Binder substitutions at a site on a bacterial Rap1a immunity protein

A lone tryptophan sat on a loop of this site, in the company of prolines, a leucine and helices rich in acidic side chains. The target was a bacterial Rap1a immunity protein domain-containing protein, and the binder was a 66-residue miniprotein. Every structure and outcome described here was computed from predicted interfaces, and none was measured.

The target sequence: MKRILAAVVIIMACASNSGAEETFKTVSLSSYLESRDNGGASFELIKSFVNGVADGYSWANIDTEGTWGKQFFCPPEHLAVSRDDYLDILDEYIKRNKGWLADDTPIQPIMIKSLIDEFPCKR

The starting binder: MPRYLDLDDDIMVLVRPDERSDDYILTFYRKEGDILRRLGVTDADSDSLEDLRAAYREFKEENGLQ

In silico complex, binder last:
Amino acid sequence: MKRILAAVVIIMACASNSGAEETFKTVSLSSYLESRDNGGASFELIKSFVNGVADGYSWANIDTEGTWGKQFFCPPEHLAVSRDDYLDILDEYIKRNKGWLADDTPIQPIMIKSLIDEFPCKR
Amino acid sequence: MPRYLDLDDDIMVLVRPDERSDDYILTFYRKEGDILRRLGVTDADSDSLEDLRAAYREFKEENGLQ
């Protein structure tokens, strides 16, 4: 069956074409934790997604600091942040805040909160 | 209040209170030439300099550092 071809092309070009529109779901907290527990290829994909999210936030933080003198989070100078560091930062925040995070929370707002928590700005 | 402290010539710690407990969250960094590398995080129940140094020694042992 050619549903992969139709899903790729039609979703991008004709989002209302089928009887139910499919919006792209992001990785939720529960999905992240399940994939982390299971490991394997699905977790490798989710790690890459989370790292992309964290890298995007980090570059936005640099750009706003350079352009407007404003940061969302304040890493120490010259910090070399690895892909594993971002995952550890996320995992530590989830661990410490588990009772206050809904299972269906998207991982993106959790990641920015973890970066803000890890790298507080001085007031 | 979060603060950075030097523990050794090449080791820095970020000390921040855990908002959900009476503990502190410690993040250790190593200065490696012109860059700073994150080593990891642990909990501590005291933020005195003596206890922070002890926490770093335990952290090294648990993580096979040095």

Residues numbered above 66 belong to the target, and the rest to the binder. Each step altered the parent sequence, meaning the best design up to that point.

Step 1. Following P2K and R16Y, the binder was predicted to bind far less tightly. Its Pro2 had rested on the target's Pro120, while Arg16 had formed salt bridges with Asp117 and Glu118 and a hydrogen bond to the Asp117 backbone. The variant could not be placed reliably. Removing a positive charge from that acidic patch was a plausible cause, though the substitutions were not tested separately.

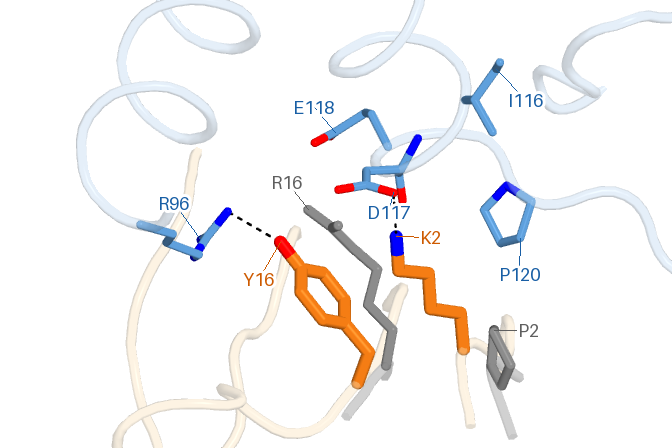
P2K and R16Y near the target's Asp117, Glu118 and Pro120, with old side chains gray, new ones orange and target residues blue. These views use one predicted model apiece and draw its polar contacts as dashes; the discussion ignores those that don't recur across predictions.

Step 2. The L36W substitution seemed to hurt predicted binding. Leu36, on the binder's fourth strand, had lain against Pro76 and Leu79 and made backbone hydrogen bonds with His78 and Ala80. Tryptophan kept those bonds and Leu79, but the binder's Met12 took over the contact with Pro76. The large ring probably fitted this loop poorly.

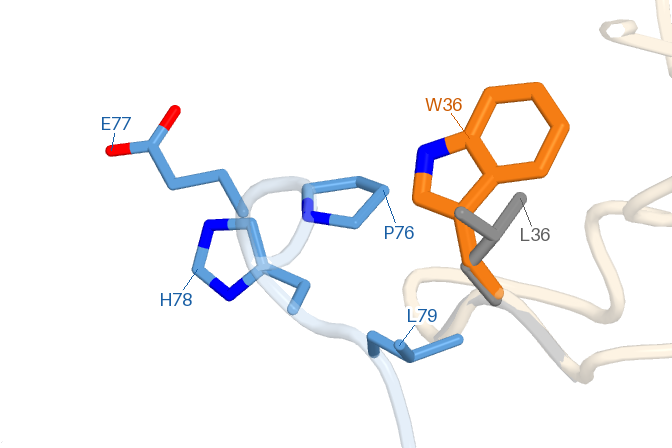
L36W beside the target's Pro76, His78 and Leu79.

Step 3. Next came R38Y, which hurt modelled binding badly. Arg38, on the same strand, had packed against Asp85 and Ile89 and paired with Asp88 and Glu118. Tyrosine kept the packing and hydrogen-bonded to Asp88 and the Ala80 backbone, but the salt bridges vanished, as did the one between the binder's Asp43 and the target's Arg96. Neutral hydrogen bonds were apparently a poor replacement for charge.

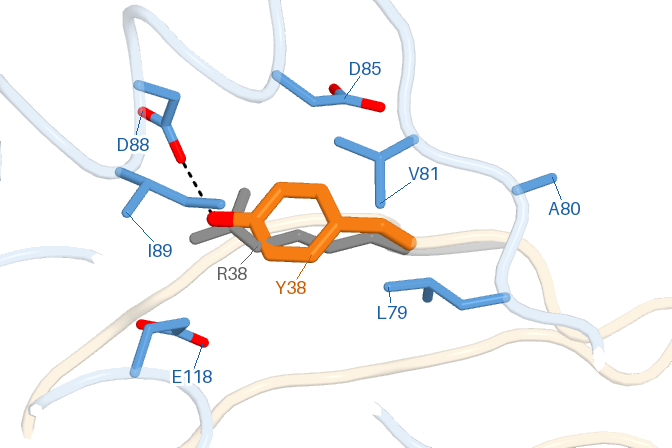
R38Y among the target's Ala80, Asp85, Asp88, Ile89 and Glu118.

Step 4. Given L36V, the model expected essentially unaltered binding. Valine kept the backbone bonds and Leu79 but no longer reached Pro76. Tryptophan had lost that contact too, so its bulk looked the likelier problem. The parent sequence was retained.

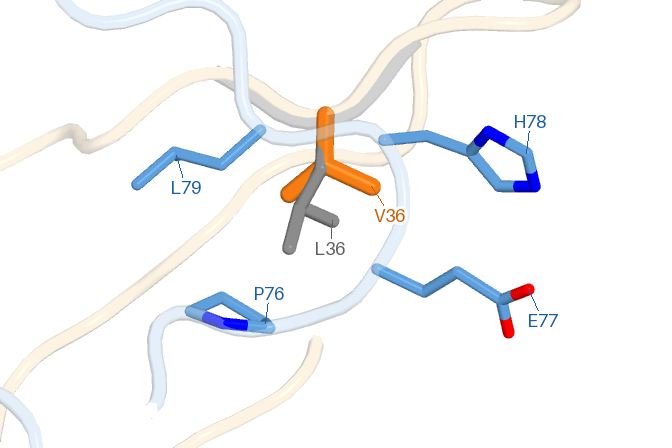
L36V beside the target's Pro76, His78 and Leu79.

Step 5. V41A was a predicted gain for binding and entered the parent sequence. Val41, also on the fourth strand, had pressed against the target's Glu92, whereas alanine only brushed Glu92 and Arg96. Meanwhile, Arg38 gained a salt bridge to Glu92. Trimming a hydrophobic side chain may have opened that carboxylate to a better partner.

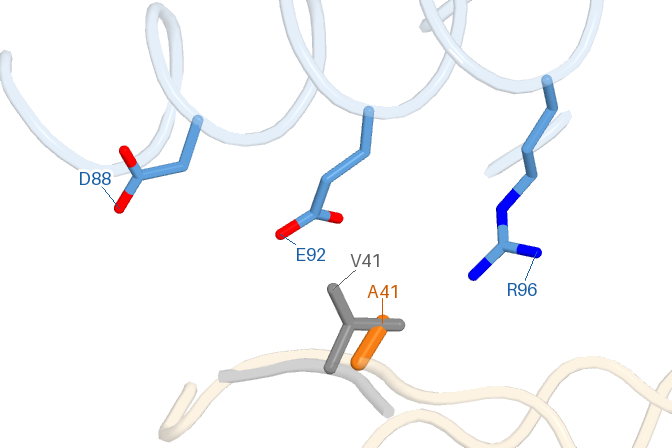
V41A near the target's Asp88, Glu92 and Arg96.

Step 6. Together, P2H and D43E likely favored complex formation, and both were carried forward. His2 rested on Pro120 as proline had, while Glu43 only grazed Arg96, giving up the salt bridge that aspartate had made. These contacts did not explain the improvement, and neither substitution could be credited alone.

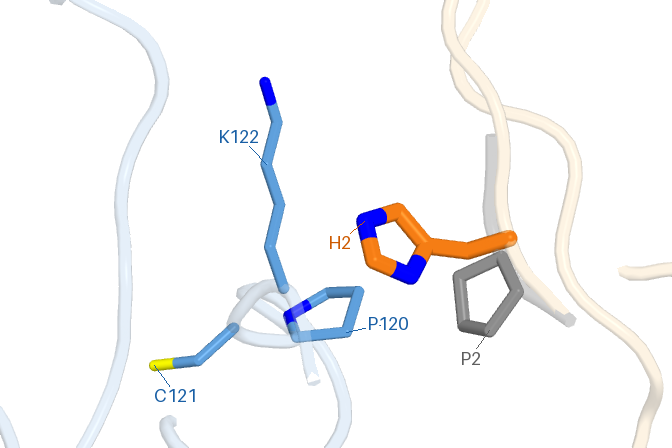
P2H near the target's Pro120, Cys121 and Lys122.

Step 7. Following D18N, the binder was expected to bind about as tightly as the parent sequence, which stayed. Asp18, in a binder loop, had originally paired with Arg96 but by now hardly reached it, and neither did asparagine. There was presumably little attraction left to lose.

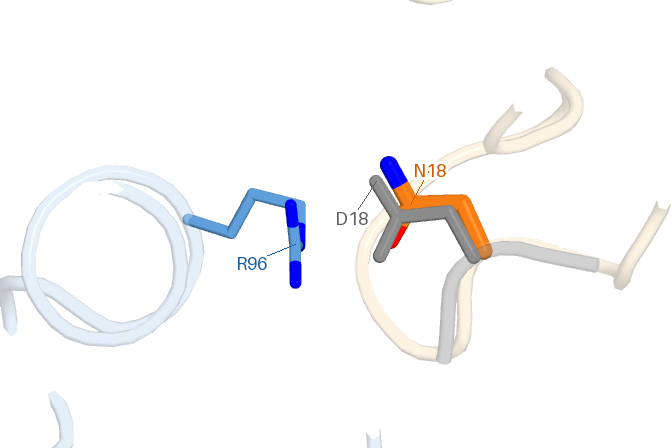
D18N near the target's Arg96.

Step 8. The L36Y and R38A pair seemed to hurt severely in the prediction, and no trustworthy bound arrangement emerged. Alanine could supply neither Arg38's packing on Asp85 and Ile89 nor its salt bridges, now to Glu92 and Glu118. Tyrosine put another large ring where leucine had met Pro76 and Leu79. Either could have contributed.

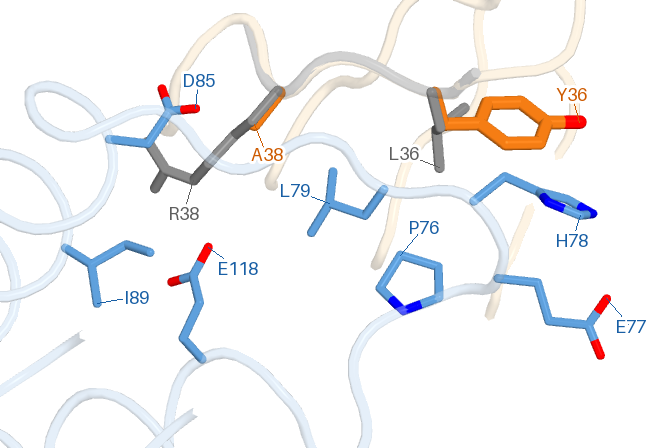
L36Y and R38A laid onto the parent's pose, near the target's Pro76, Leu79, Asp85, Ile89 and Glu118.

Step 9. Then came R16I with L36I, which sharply weakened predicted binding and left the binder's placement uncertain. Isoleucine could not reproduce the salt bridges from Arg16, on the second strand, to Asp117 and Glu118. Since position 36 had tolerated the similarly branched valine, suspicion fell mainly on the lost arginine, without proof.

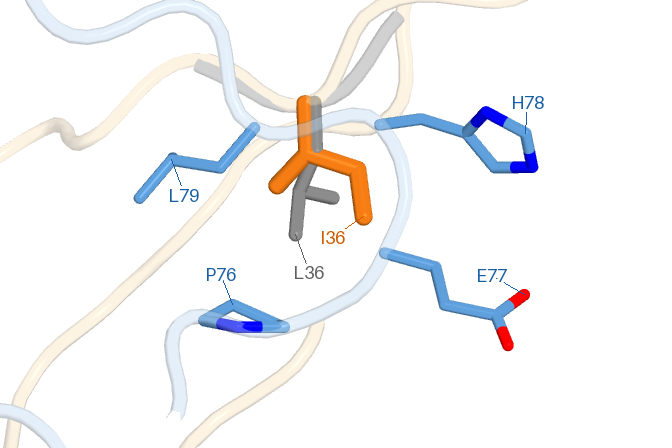
L36I laid onto the parent's pose, beside the target's Pro76, His78 and Leu79.

Step 10. Given Y4Q and L36V, the model expected diminished binding. Tyr4, on the first strand, had packed against Pro76, and glutamine found no lasting partner. Val36 kept its backbone bonds and touched His78 and Leu79, but also let go of Pro76, while Leu14 lost Pro120. Valine alone had been neutral in an earlier parent, which pointed to the missing tyrosine, or to uncovering Pro76 from both positions at once.

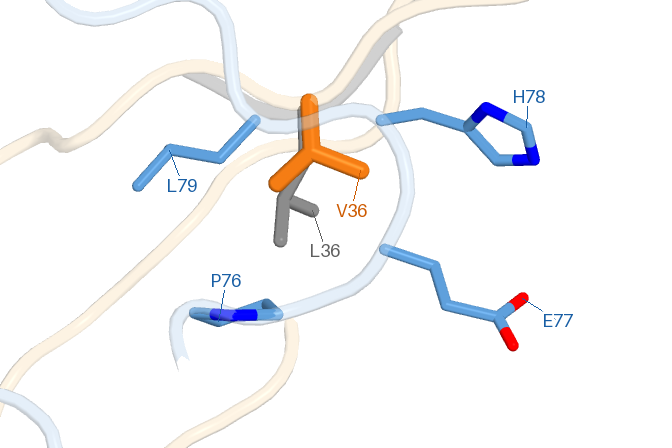
L36V beside the target's Pro76, His78 and Leu79.

Step 11. I25V was binding-neutral in the prediction and was not kept. On the third strand, valine packed against the target's Arg96 as isoleucine had, and Glu43 also settled against that arginine. The extra carbon of isoleucine appeared dispensable.

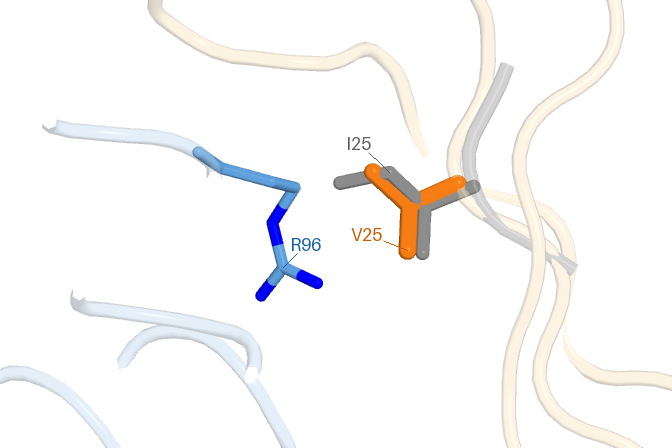
I25V against the target's Arg96.

Step 12. L14Q likely favored complex formation, and it joined the parent sequence. Leu14, on the second strand, had packed against Pro120, whereas glutamine hydrogen-bonded to the backbone of Glu118. An amide can donate to an exposed backbone carbonyl, which leucine's side chain cannot. That bond may have outweighed the lost packing on Pro120, from both Leu14 and Arg16, and the approach of the binder's Glu19 to the like-charged Asp117.

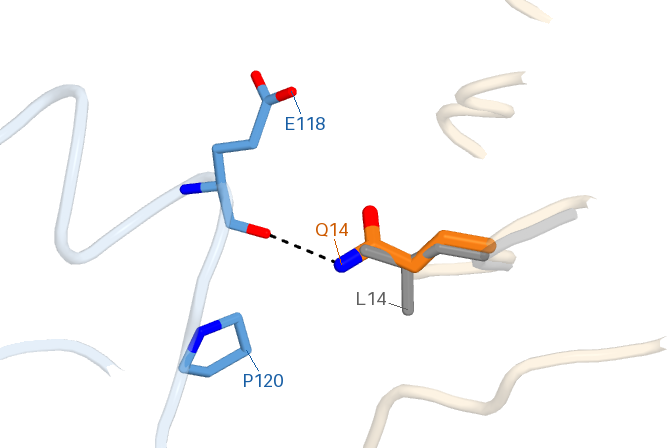
L14Q near the target's Glu118 and Pro120.

Step 13. Following D18N and I25V, the binder was predicted to bind much as before, so neither was adopted. Asn18 remained at the fringe of Arg96, and Val25 still lay against it. Added packing of Arg16 on Asp117 and of Arg20 on Asn97 brought no clear benefit.

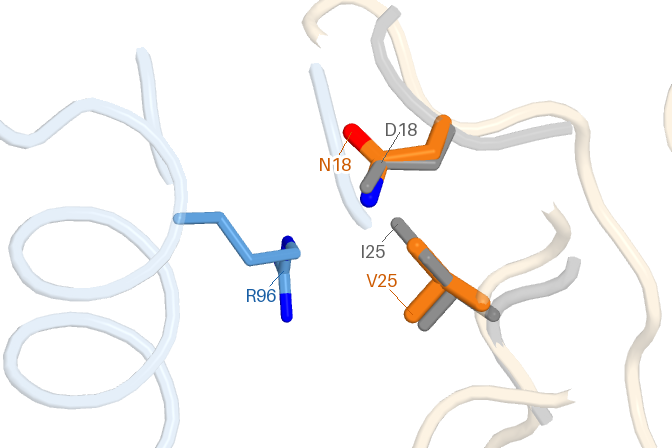
I25V and D18N near the target's Arg96.

Step 14. The I25V substitution, alone on the current parent sequence, again seemed to do nothing to modelled binding and was set aside. Valine preserved the contact with Arg96, suggesting once more that either branched side chain served.

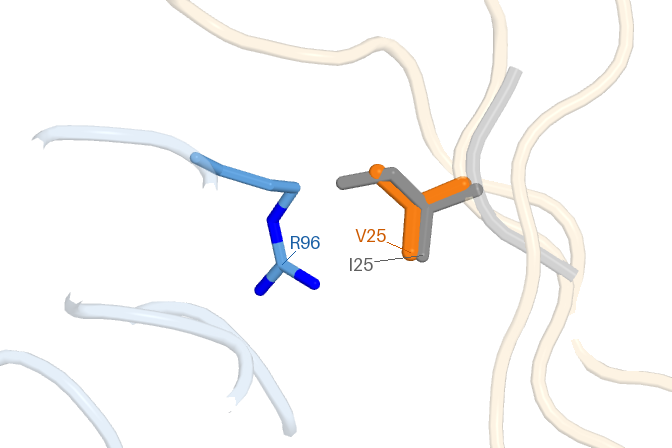
I25V beside the target's Arg96.

Step 15. Next was R38K, which greatly reduced predicted binding. Lysine kept the salt bridges to Glu92 and Glu118 but lost the packing on Asp85 and Ile89. Elsewhere, Arg16 lost its salt bridge to Glu118, and the binder's Tyr29 came off Pro76. Tyrosine had offered packing without charge, and lysine offered charge without packing. The position apparently needed both, as arginine's long chain and flat, charged tip provided.

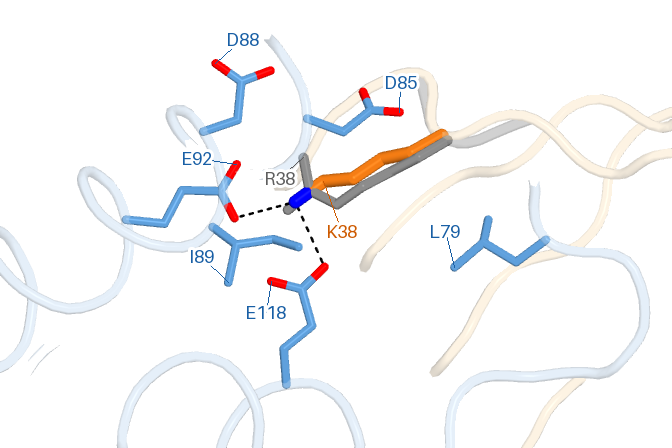
R38K among the target's Asp85, Ile89, Glu92 and Glu118.

Step 16. Given D10A and D18N, the model expected no real change in binding, and the parent sequence stood. Loop position 10 had no persistent target contact with either side chain, and position 18 still only skirted Arg96. Neither charge seemed to matter much.

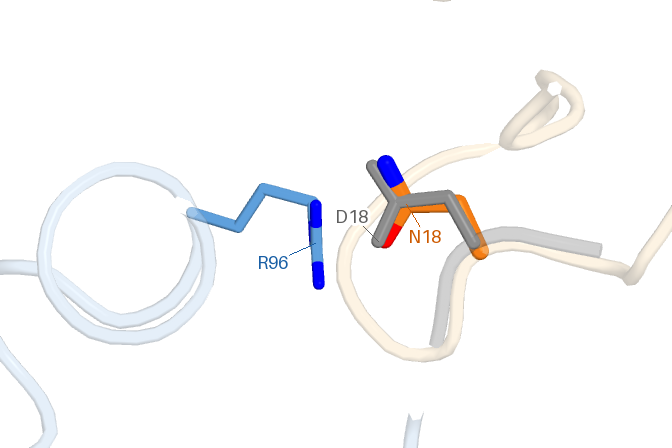
D18N close to the target's Arg96.

Step 17. R57E was binding-neutral by computation and was not kept. This position on the binder's helix made no sustained contact with the target before or after, which probably explained why even a charge reversal passed unnoticed.

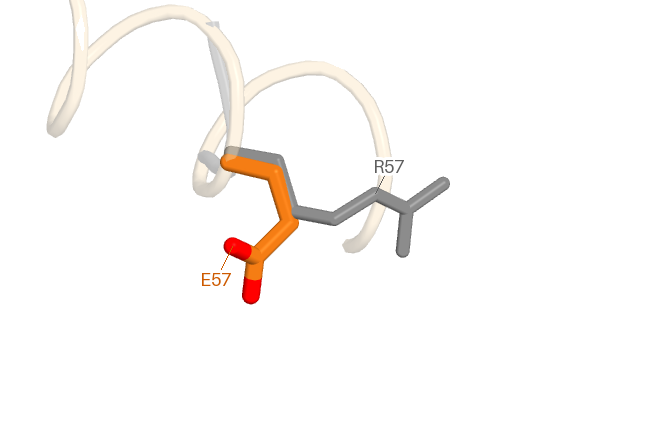
R57E, with no target residue close enough to be drawn.

The best design was therefore the one from step 12, carrying P2H, L14Q, V41A and D43E. It had a confidently modelled interface and was predicted to bind far better than the starting binder.

Its sequence: MHRYLDLDDDIMVQVRPDERSDDYILTFYRKEGDILRRLGATEADSDSLEDLRAAYREFKEENGLQ

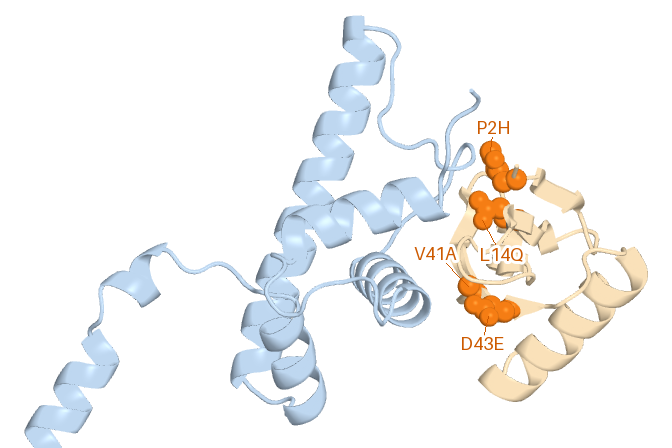
The final complex, with the target pale blue, the binder pale orange and side chains that differ from the start as orange spheres.

So what did this target want from a binder? The predictions favored arginine at binder position 38, packing on Asp85 and Ile89 while pairing with Glu92 and Glu118, with a small alanine nearby at 41. They also favored Arg16 facing Asp117 and Glu118, although it was only ever replaced alongside another substitution, and a hydrogen-bonding glutamine at 14 for the Glu118 backbone.

At the target's Pro76 to Ala80 loop, they favored backbone pairing through a modest aliphatic residue at 36, with Tyr4 and Tyr29 covering Pro76. Isoleucine or valine served at 25 against Arg96. His2 and Glu43 helped as a pair, and Arg20 met Asn97 and Trp100, though its importance went untested, as did that of Tyr29. The things to avoid, by these predictions, were replacing Arg16, replacing Arg38 even with lysine, putting a bulky ring at 36, and stripping the cover from Pro76.